# Designing a minibinder for a Paenibacillus DUF4176 protein

This site on the DUF4176 domain-containing protein from Paenibacillus poses a mixed chemical problem. A binder must satisfy exposed backbone along strands and loops, accommodate many acidic side chains, and cover hydrophobic patches, including the face of a helix.

Target sequence: MTVNYEQDLLPIGSVVRIKEWKQKLMIYGRLQNDTESQGTWDYVACYYPHGNLTEDSNVFFNHEDIKDVIFKGFEDHEEVAFRKILAEAIKEAE

Starting binder, 65 residues: QALEGFPPRAEGLKPRKATSEIRIEFAMGLNRARALLRLLKKAGSPVYDELIKATEKRIKELEAQ

Folding the sequences together gives this model.
Amino acid sequence: MTVNYEQDLLPIGSVVRIKEWKQKLMIYGRLQNDTESQGTWDYVACYYPHGNLTEDSNVFFNHEDIKDVIFKGFEDHEEVAFRKILAEAIKEAE
Amino acid sequence: QALEGFPPRAEGLKPRKATSEIRIEFAMGLNRARALLRLLKKAGSPVYDELIKATEKRIKELEAQ
């Protein structure tokens, strides 16, 4: 089941836990491709609290992998507008 | 045809660590990147200036493939 990108996509800065992962994660990227899996991921996150101190501190995952949303990131009119643009761009290519 | 140049969502895959050998890339194929560029320019806000530049660069890269 696919994520509704306008309604469900978490803002960057959100802190989450995902299933089977010990470390808390902070979302810093969305709708990103990794070069090896050949797929689009809903989220890329760094480990909380140290961030991208090392290259190995980054995780790709999807919305359904999220166990808990500990903190929902900053969301203002710019984030809401941007999510609408993203959703529309994706829909127009279908 | 909407899927040409657009990588599919990584459905059913377990979360994976991004190592130094794995690069994070712009995930839109050519059609979606062009739609994004048009919509960003239509919005007319300077907050999108850097994204517009990045999207134009990505479109050129995709056209060269």

Structures and outcomes alike are computed, with each effect judged by how a structure prediction model scores the interface and nothing measured in a lab. Each mutant is made from, and compared with, the best sequence so far, called the working design.

## S20P

Binder loop residue S20 grazes target E55 and D56. What does proline do here?

Prediction: The rank is about the same, so serine stays. P20 only brushes target E55, suggesting a peripheral position.

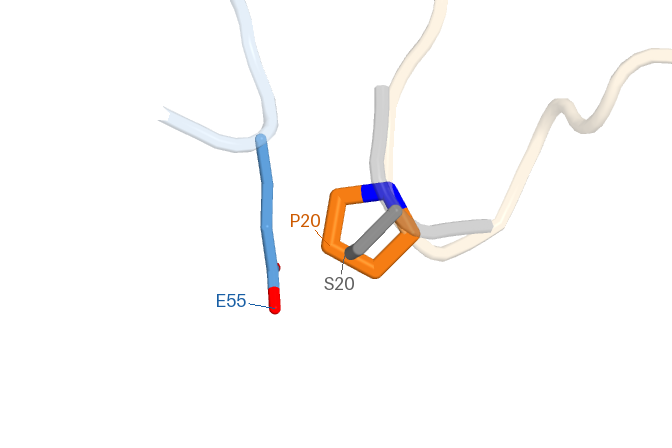
S20P near target E55, with the old side chain gray, the new one orange and target residues blue. The close-ups each come from a single predicted structure, whose polar contacts are dashed; the description keeps to bonds found in a majority of the models.

## M28V

Binder loop residue M28 just reaches target L86 and I90. How does the shorter valine compare?

Prediction: Expected binding hardly changes, and methionine stays. V28 meets target N33 instead, and contacts gained and lost elsewhere may cancel.

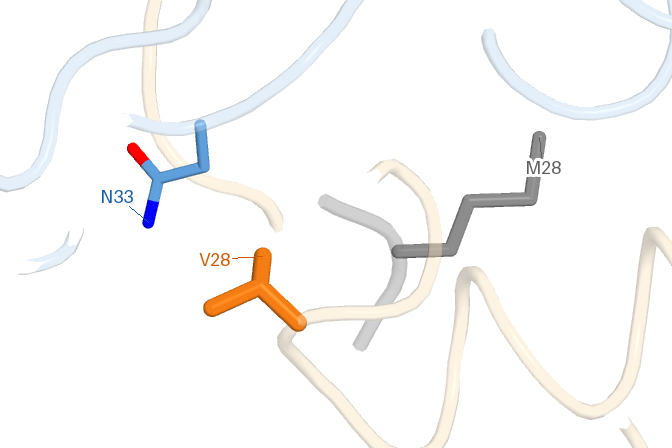
M28V near target N33, with the old binder laid onto the new pose.

## K17I

Binder loop residue K17 rests against target Y47. What if it becomes an uncharged isoleucine?

Prediction: The two are about level by the score, and lysine stays. I17 contacts target W21 and D56, apparently an even trade.

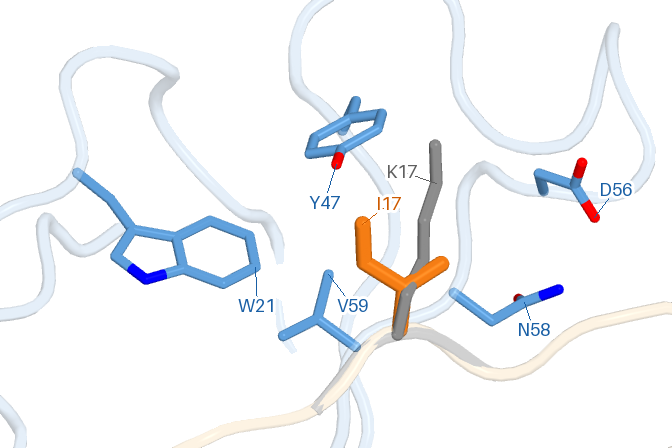
K17I with target W21, Y47 and D56.

## R16F/R32E/L36S/R38Q

Binder loop residue R16 lies against target W41 and F60 and pairs with E36. In the binder's first helix, R32 and R38 form salt bridges with target E94 and E92, while L36 meets target A89. What follows from replacing all four?

Prediction: This mutant ranks lower and is dropped. The model cannot place it reliably. Removing arginines and adding an acid beside an acidic surface is a plausible cause, but no substitution is isolated.

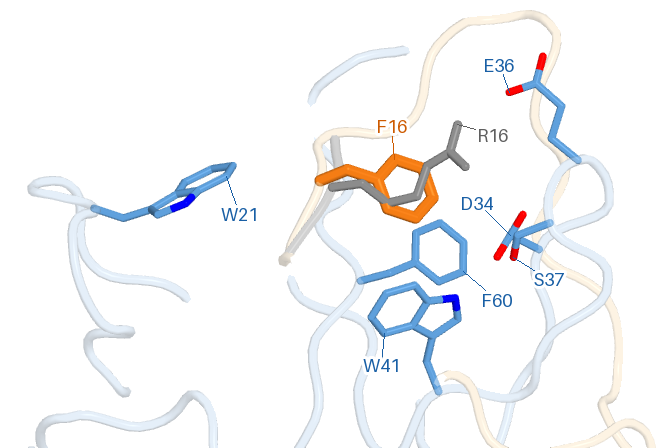
R16F with target D34, E36, W41 and F60.

## I24V/R38L

Binder strand residue I24 nestles among target Q32, V44 and F60, and binder R38 pairs with target E92. How do valine and leucine fare?

Prediction: The pair is predicted to diminish binding and is discarded. No dependable structure emerges, so either a less well filled hydrophobic patch or the missing charge could be responsible.

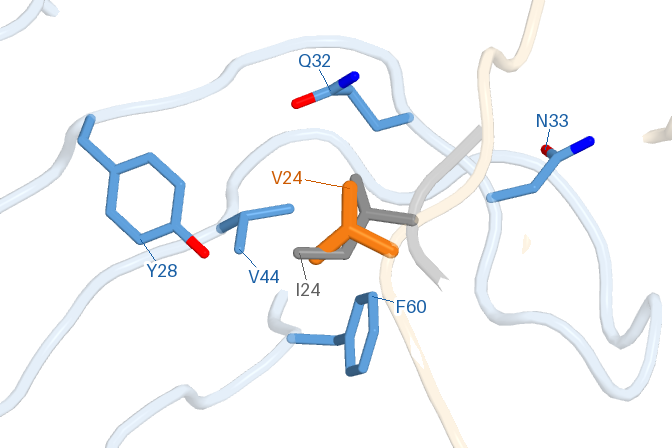
I24V with target Q32, V44 and F60.

## Y48I

Y48, in the binder's second helix, covers target F82 and I85. What happens with isoleucine?

Prediction: By the model, this mutant is far less likely to bind, and tyrosine stays. Its placement is uncertain, but a short, branched side chain probably cannot cover this patch as the ring does.

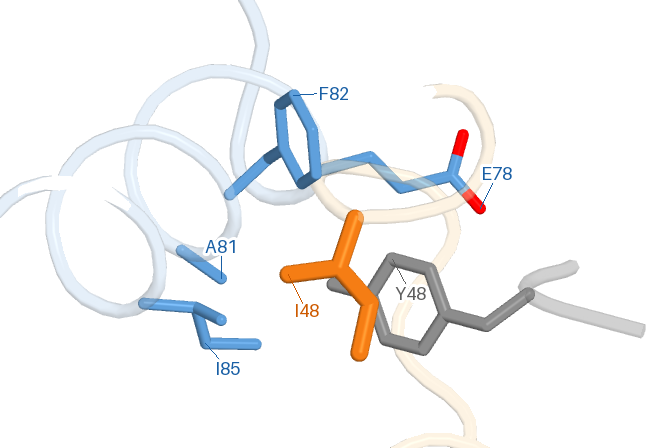
Y48I laid onto the earlier design's pose, near target F82 and I85.

## M28F

Binder M28 still only skims target L86 and I90. What does an aromatic ring do there?

Prediction: M28F is predicted to boost binding and enters the working design. F28 settles against both residues, probably because its broad, rigid ring covers hydrophobic surface that methionine and valine leave open.

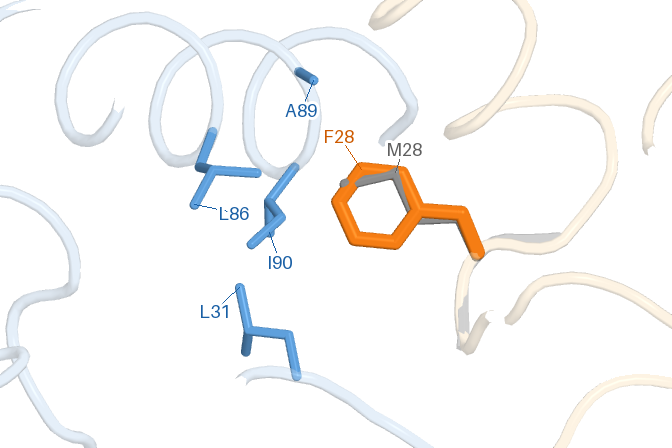
M28F with target L31, L86, A89 and I90.

## L36V/L39K

In the binder's first helix, L36 touches target A89, and L39 touches target E88 and A89. How do valine and lysine compare?

Prediction: The mutant is inferior by the score and is dropped. Both positions keep their partners, and K39 adds target I85 and a salt bridge to E92, but binder A35 loses target E92. Placing a charge against a largely nonpolar face may cost more than the bridge returns, though V36 could also contribute.

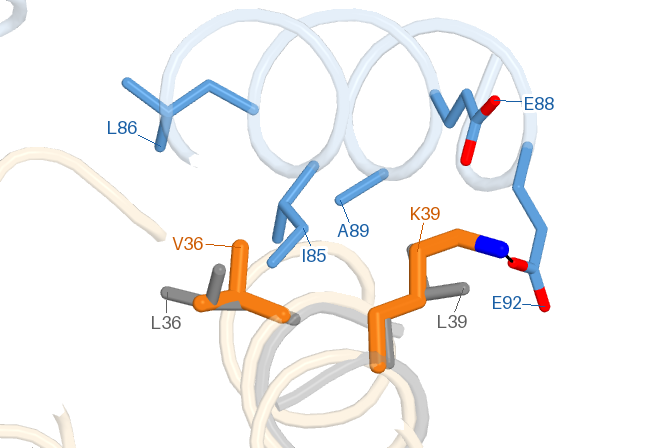
L36V/L39K with target I85, E88, A89 and E92.

## L39S

What if binder L39, lying against target E88 and A89, changes alone to serine?

Prediction: A weaker binder is expected, so leucine stays. S39 scarcely reaches target I85 and E88, suggesting that this position needs nonpolar bulk.

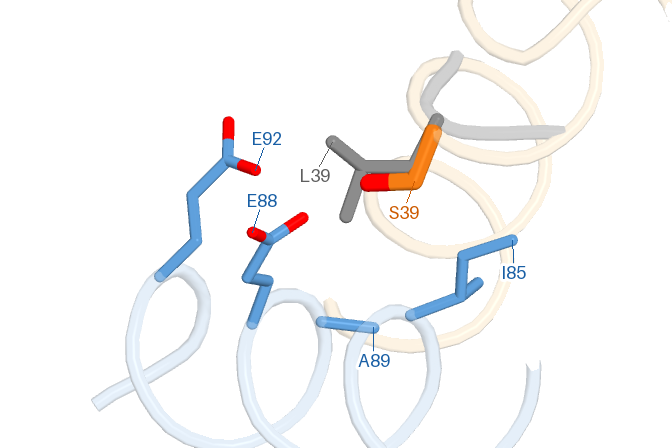
L39S with target I85, E88 and A89.

## V47K

V47, in the binder's second helix, makes only glancing contact with target E78. What does a positive charge do here?

Prediction: V47K ranks lower and is not kept. K47 forms a salt bridge with target E78, so the contacts do not explain the loss. In general, exposed ion pairs gain little in competition with water.

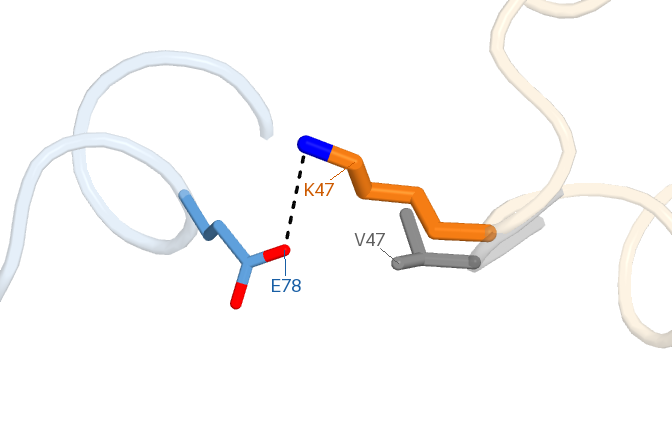
V47K beside target E78.

## A43L

A43, in the binder's first helix, just reaches target I85. How does the larger leucine fare?

Prediction: Binding is predicted to diminish, and alanine stays. L43 presses on target I85, but binder L36 loses target A89. The extra bulk may nudge the helix out of place.

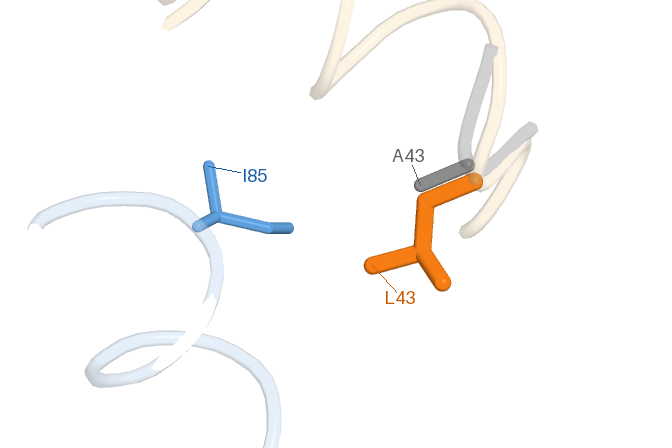
A43L beside target I85.

## F28W

Binder F28 lies against target L86 and I90. What follows from enlarging its ring?

Prediction: The rank holds about steady, and phenylalanine stays. W28 adds target L31 and A89, with a hydrogen bond to the L31 backbone. Binder K17 and I22 lose contacts, which may offset these gains.

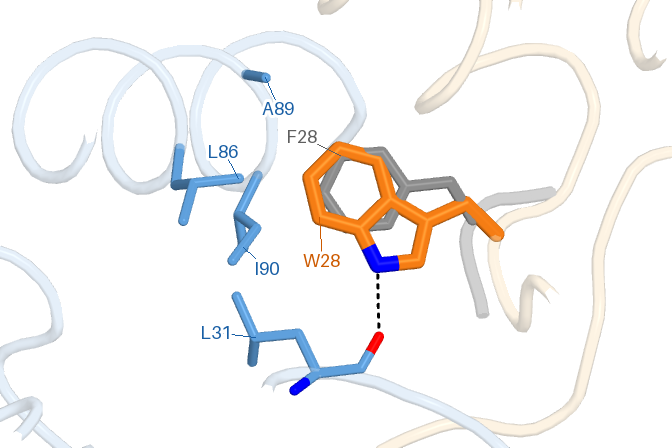
F28W with target L31, L86, A89 and I90.

## L3P/I22S

Among the binder's loop residues, L3 has no lasting partner, while I22 contacts target D34, E36 and F60. What do proline and serine bring?

Prediction: This mutant is superior by the score, and both substitutions join the working design. P3 remains free, while S22 hydrogen-bonds to target D34. A hydroxyl plausibly suits these acidic neighbors better than a hydrocarbon, although neither substitution is tested alone.

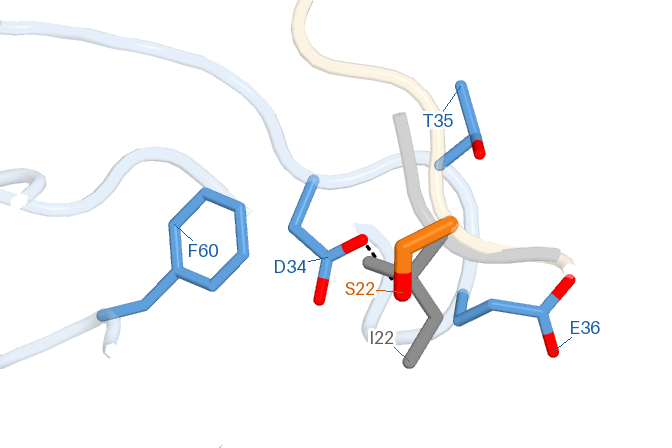
I22S with target D34, E36 and F60.

## E25D/A27L/L39V/Y48M

Binder strand residue E25 pairs its backbone with target N33, and binder loop residue A27 meets target Q32, N33 and T40. On the binder's helices, L39 touches target E88 and A89, and Y48 touches target I85. How do these four substitutions fare together?

Prediction: The mutant is expected to be a much weaker binder and is dropped. Its binding arrangement is unresolved. Losing the Y48 ring is a reasonable suspect, given Y48I, but any of the four could contribute.

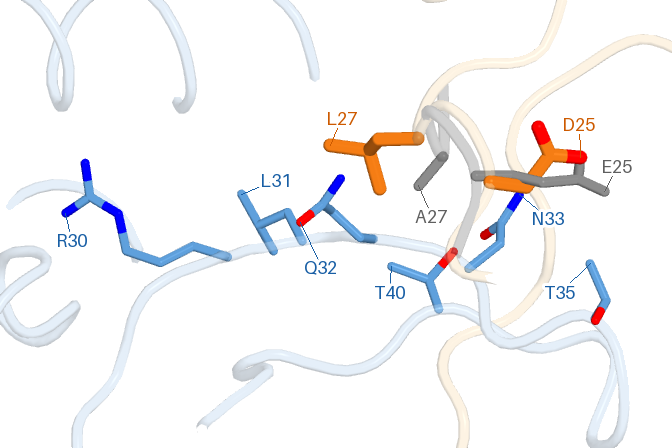
E25D/A27L with target Q32, N33, T35 and T40.

## P7A/L13K/A27F/R32F

In the binder's loops, P7 grazes target T40, L13 leans on target W41, and A27 meets target Q32, N33 and T40. Binder helix residue R32 contacts target I90 and A93. What is the net effect of changing them?

Prediction: Modelled binding is essentially unchanged, and none is kept. A7 hydrogen-bonds through its backbone to target T40, K13 bonds to the target Q38 backbone, and F32 adds target A89. F27 retains only slight contact with target N33, so gains and losses may balance.

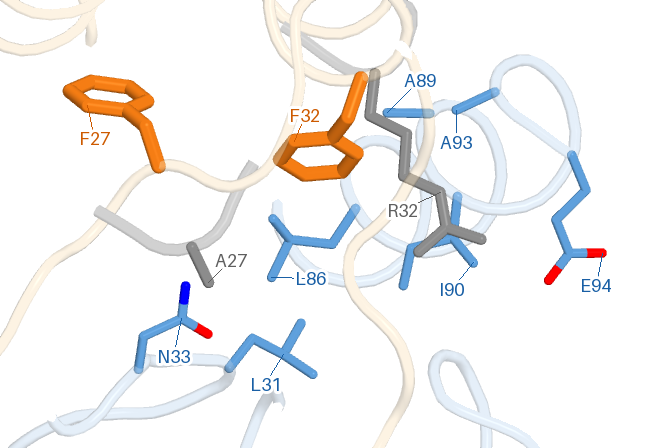
A27F/R32F with target N33, A89, I90 and A93.

## A10I/P15I/F28W/A35R

In the binder's loops, the A10 backbone bonds to target T40 and N62, P15 sits among target I18, W21, F61 and D65, and F28 covers target L86 and I90. Binder helix residue A35 touches target A89 and E92. What happens when all four grow?

Prediction: The model finds this mutant less likely to bind, and it is discarded. The binder shifts: I10 moves to target E20 and W21, I15 loses target D65, and binder P8 and R9 lose their bonds to target T40 and D42. New hydrogen bonds from W28 and R35 to the target backbone apparently cannot compensate for the displaced loop.

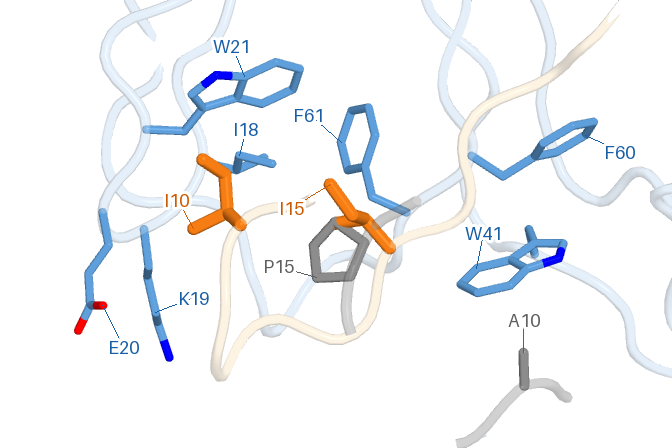
A10I/P15I with target I18, E20, W21 and F61.

## F6E/L13Q/K14P/N31K

Binder loop residues F6 and K14 graze target T40 and W41, respectively, and L13 leans on target W41. Binder helix residue N31 brushes target A93. How does this set of substitutions compare?

Prediction: It ranks higher, and all four enter the working design. Q13 keeps target W41 and hydrogen-bonds to the Q38 backbone, while binder P3 now reaches target E94. E6, P14 and K31 make little or no contact. Proline may stiffen the loop, but the cause is unclear, since K13 makes a similar bond in a mutant with no net gain.

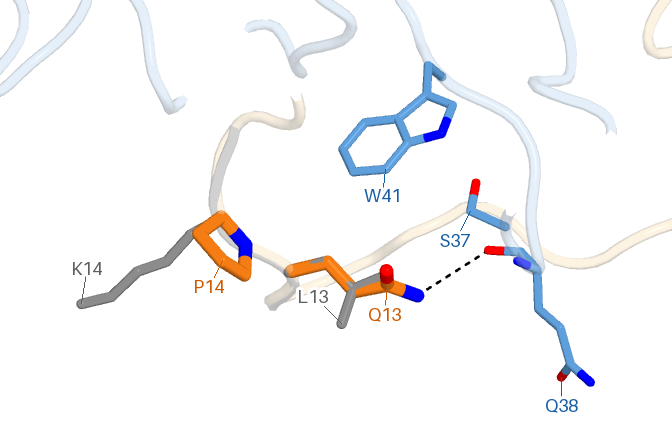
L13Q/K14P with target S37, Q38 and W41.

## A27L/V47K

Binder A27 now pairs its backbone with target L31 and touches Q32 and T40, while binder V47 skims target E78. What do leucine and lysine do together?

Prediction: The mutant is far inferior by the score and is dropped. L27 loses target L31, and K47 again pairs with target E78. The drop exceeds that of V47K alone in an earlier design, suggesting that the lost backbone bond matters. Size alone is a doubtful explanation, because the mutant containing A27F holds level.

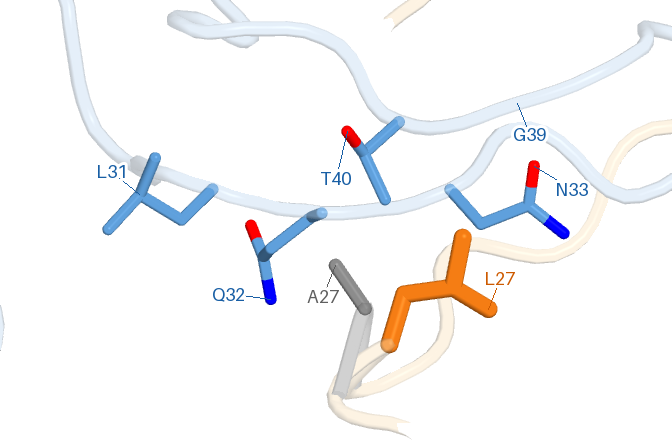
A27L with target L31, Q32 and T40.

## R16P/K17M

Binder R16 now forms a salt bridge with target D34, lies against W41, and hydrogen-bonds to the E36 and F60 backbones. Binder K17 touches target W21. How do proline and methionine fare in this loop?

Prediction: Binding is predicted to diminish sharply, so neither is kept. The binder shifts, P16 has no lasting contact, M17 makes only faint ones, and binder P8 loses target T40. Proline is the likelier cause, since it lacks both the charge and a backbone NH, and K17I is tolerated.

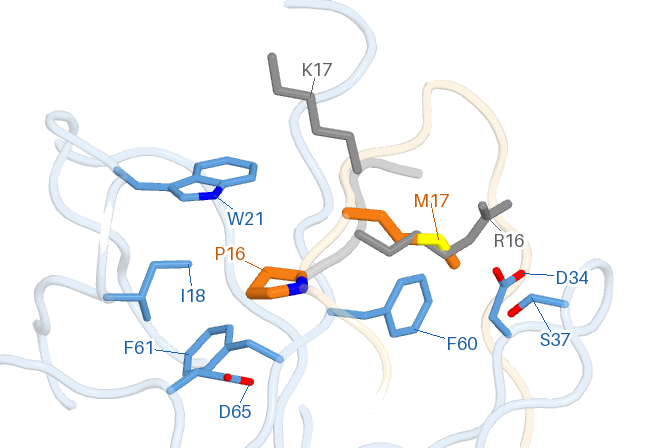
R16P/K17M with target W21, D34 and F60.

## The resulting design

The best design carries L3P/F6E/L13Q/K14P/I22S/M28F/N31K. It ranks far higher than the start, and its interface is predicted with confidence.

Final sequence: QAPEGEPPRAEGQPPRKATSESRIEFAFGLKRARALLRLLKKAGSPVYDELIKATEKRIKELEAQ

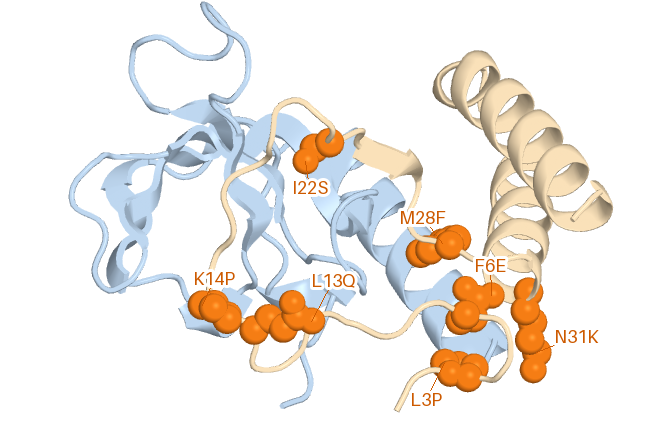
The final complex, with the target pale blue, the binder pale orange and side chains that differ from the start as orange spheres.

## What this target wants from a binder

The predictions favor an extended chain whose backbone pairs with the target's: binder P8 and A10 with target T40, R16 with F60, A18 with N58, R23 with T35, E25 with N33, and A27 with L31. Near the target's acids, they favor arginine at binder positions 9 and 16 and probably a small hydrogen-bond donor at 22. Binder P15 and I24 fill largely hydrophobic patches.

Against the target's helical face, single substitutions support an aromatic ring at binder positions 28 and 48, leucine at 39 and a small residue at 43, while binder R38 pairs with target E92 alongside. The predictions disfavor polar residues at binder position 39, leucine at 43 and lysine at 47. With less certainty, because the substitutions come in groups, they also disfavor proline at 16, leucine at 27 and added bulk at 10 and 15.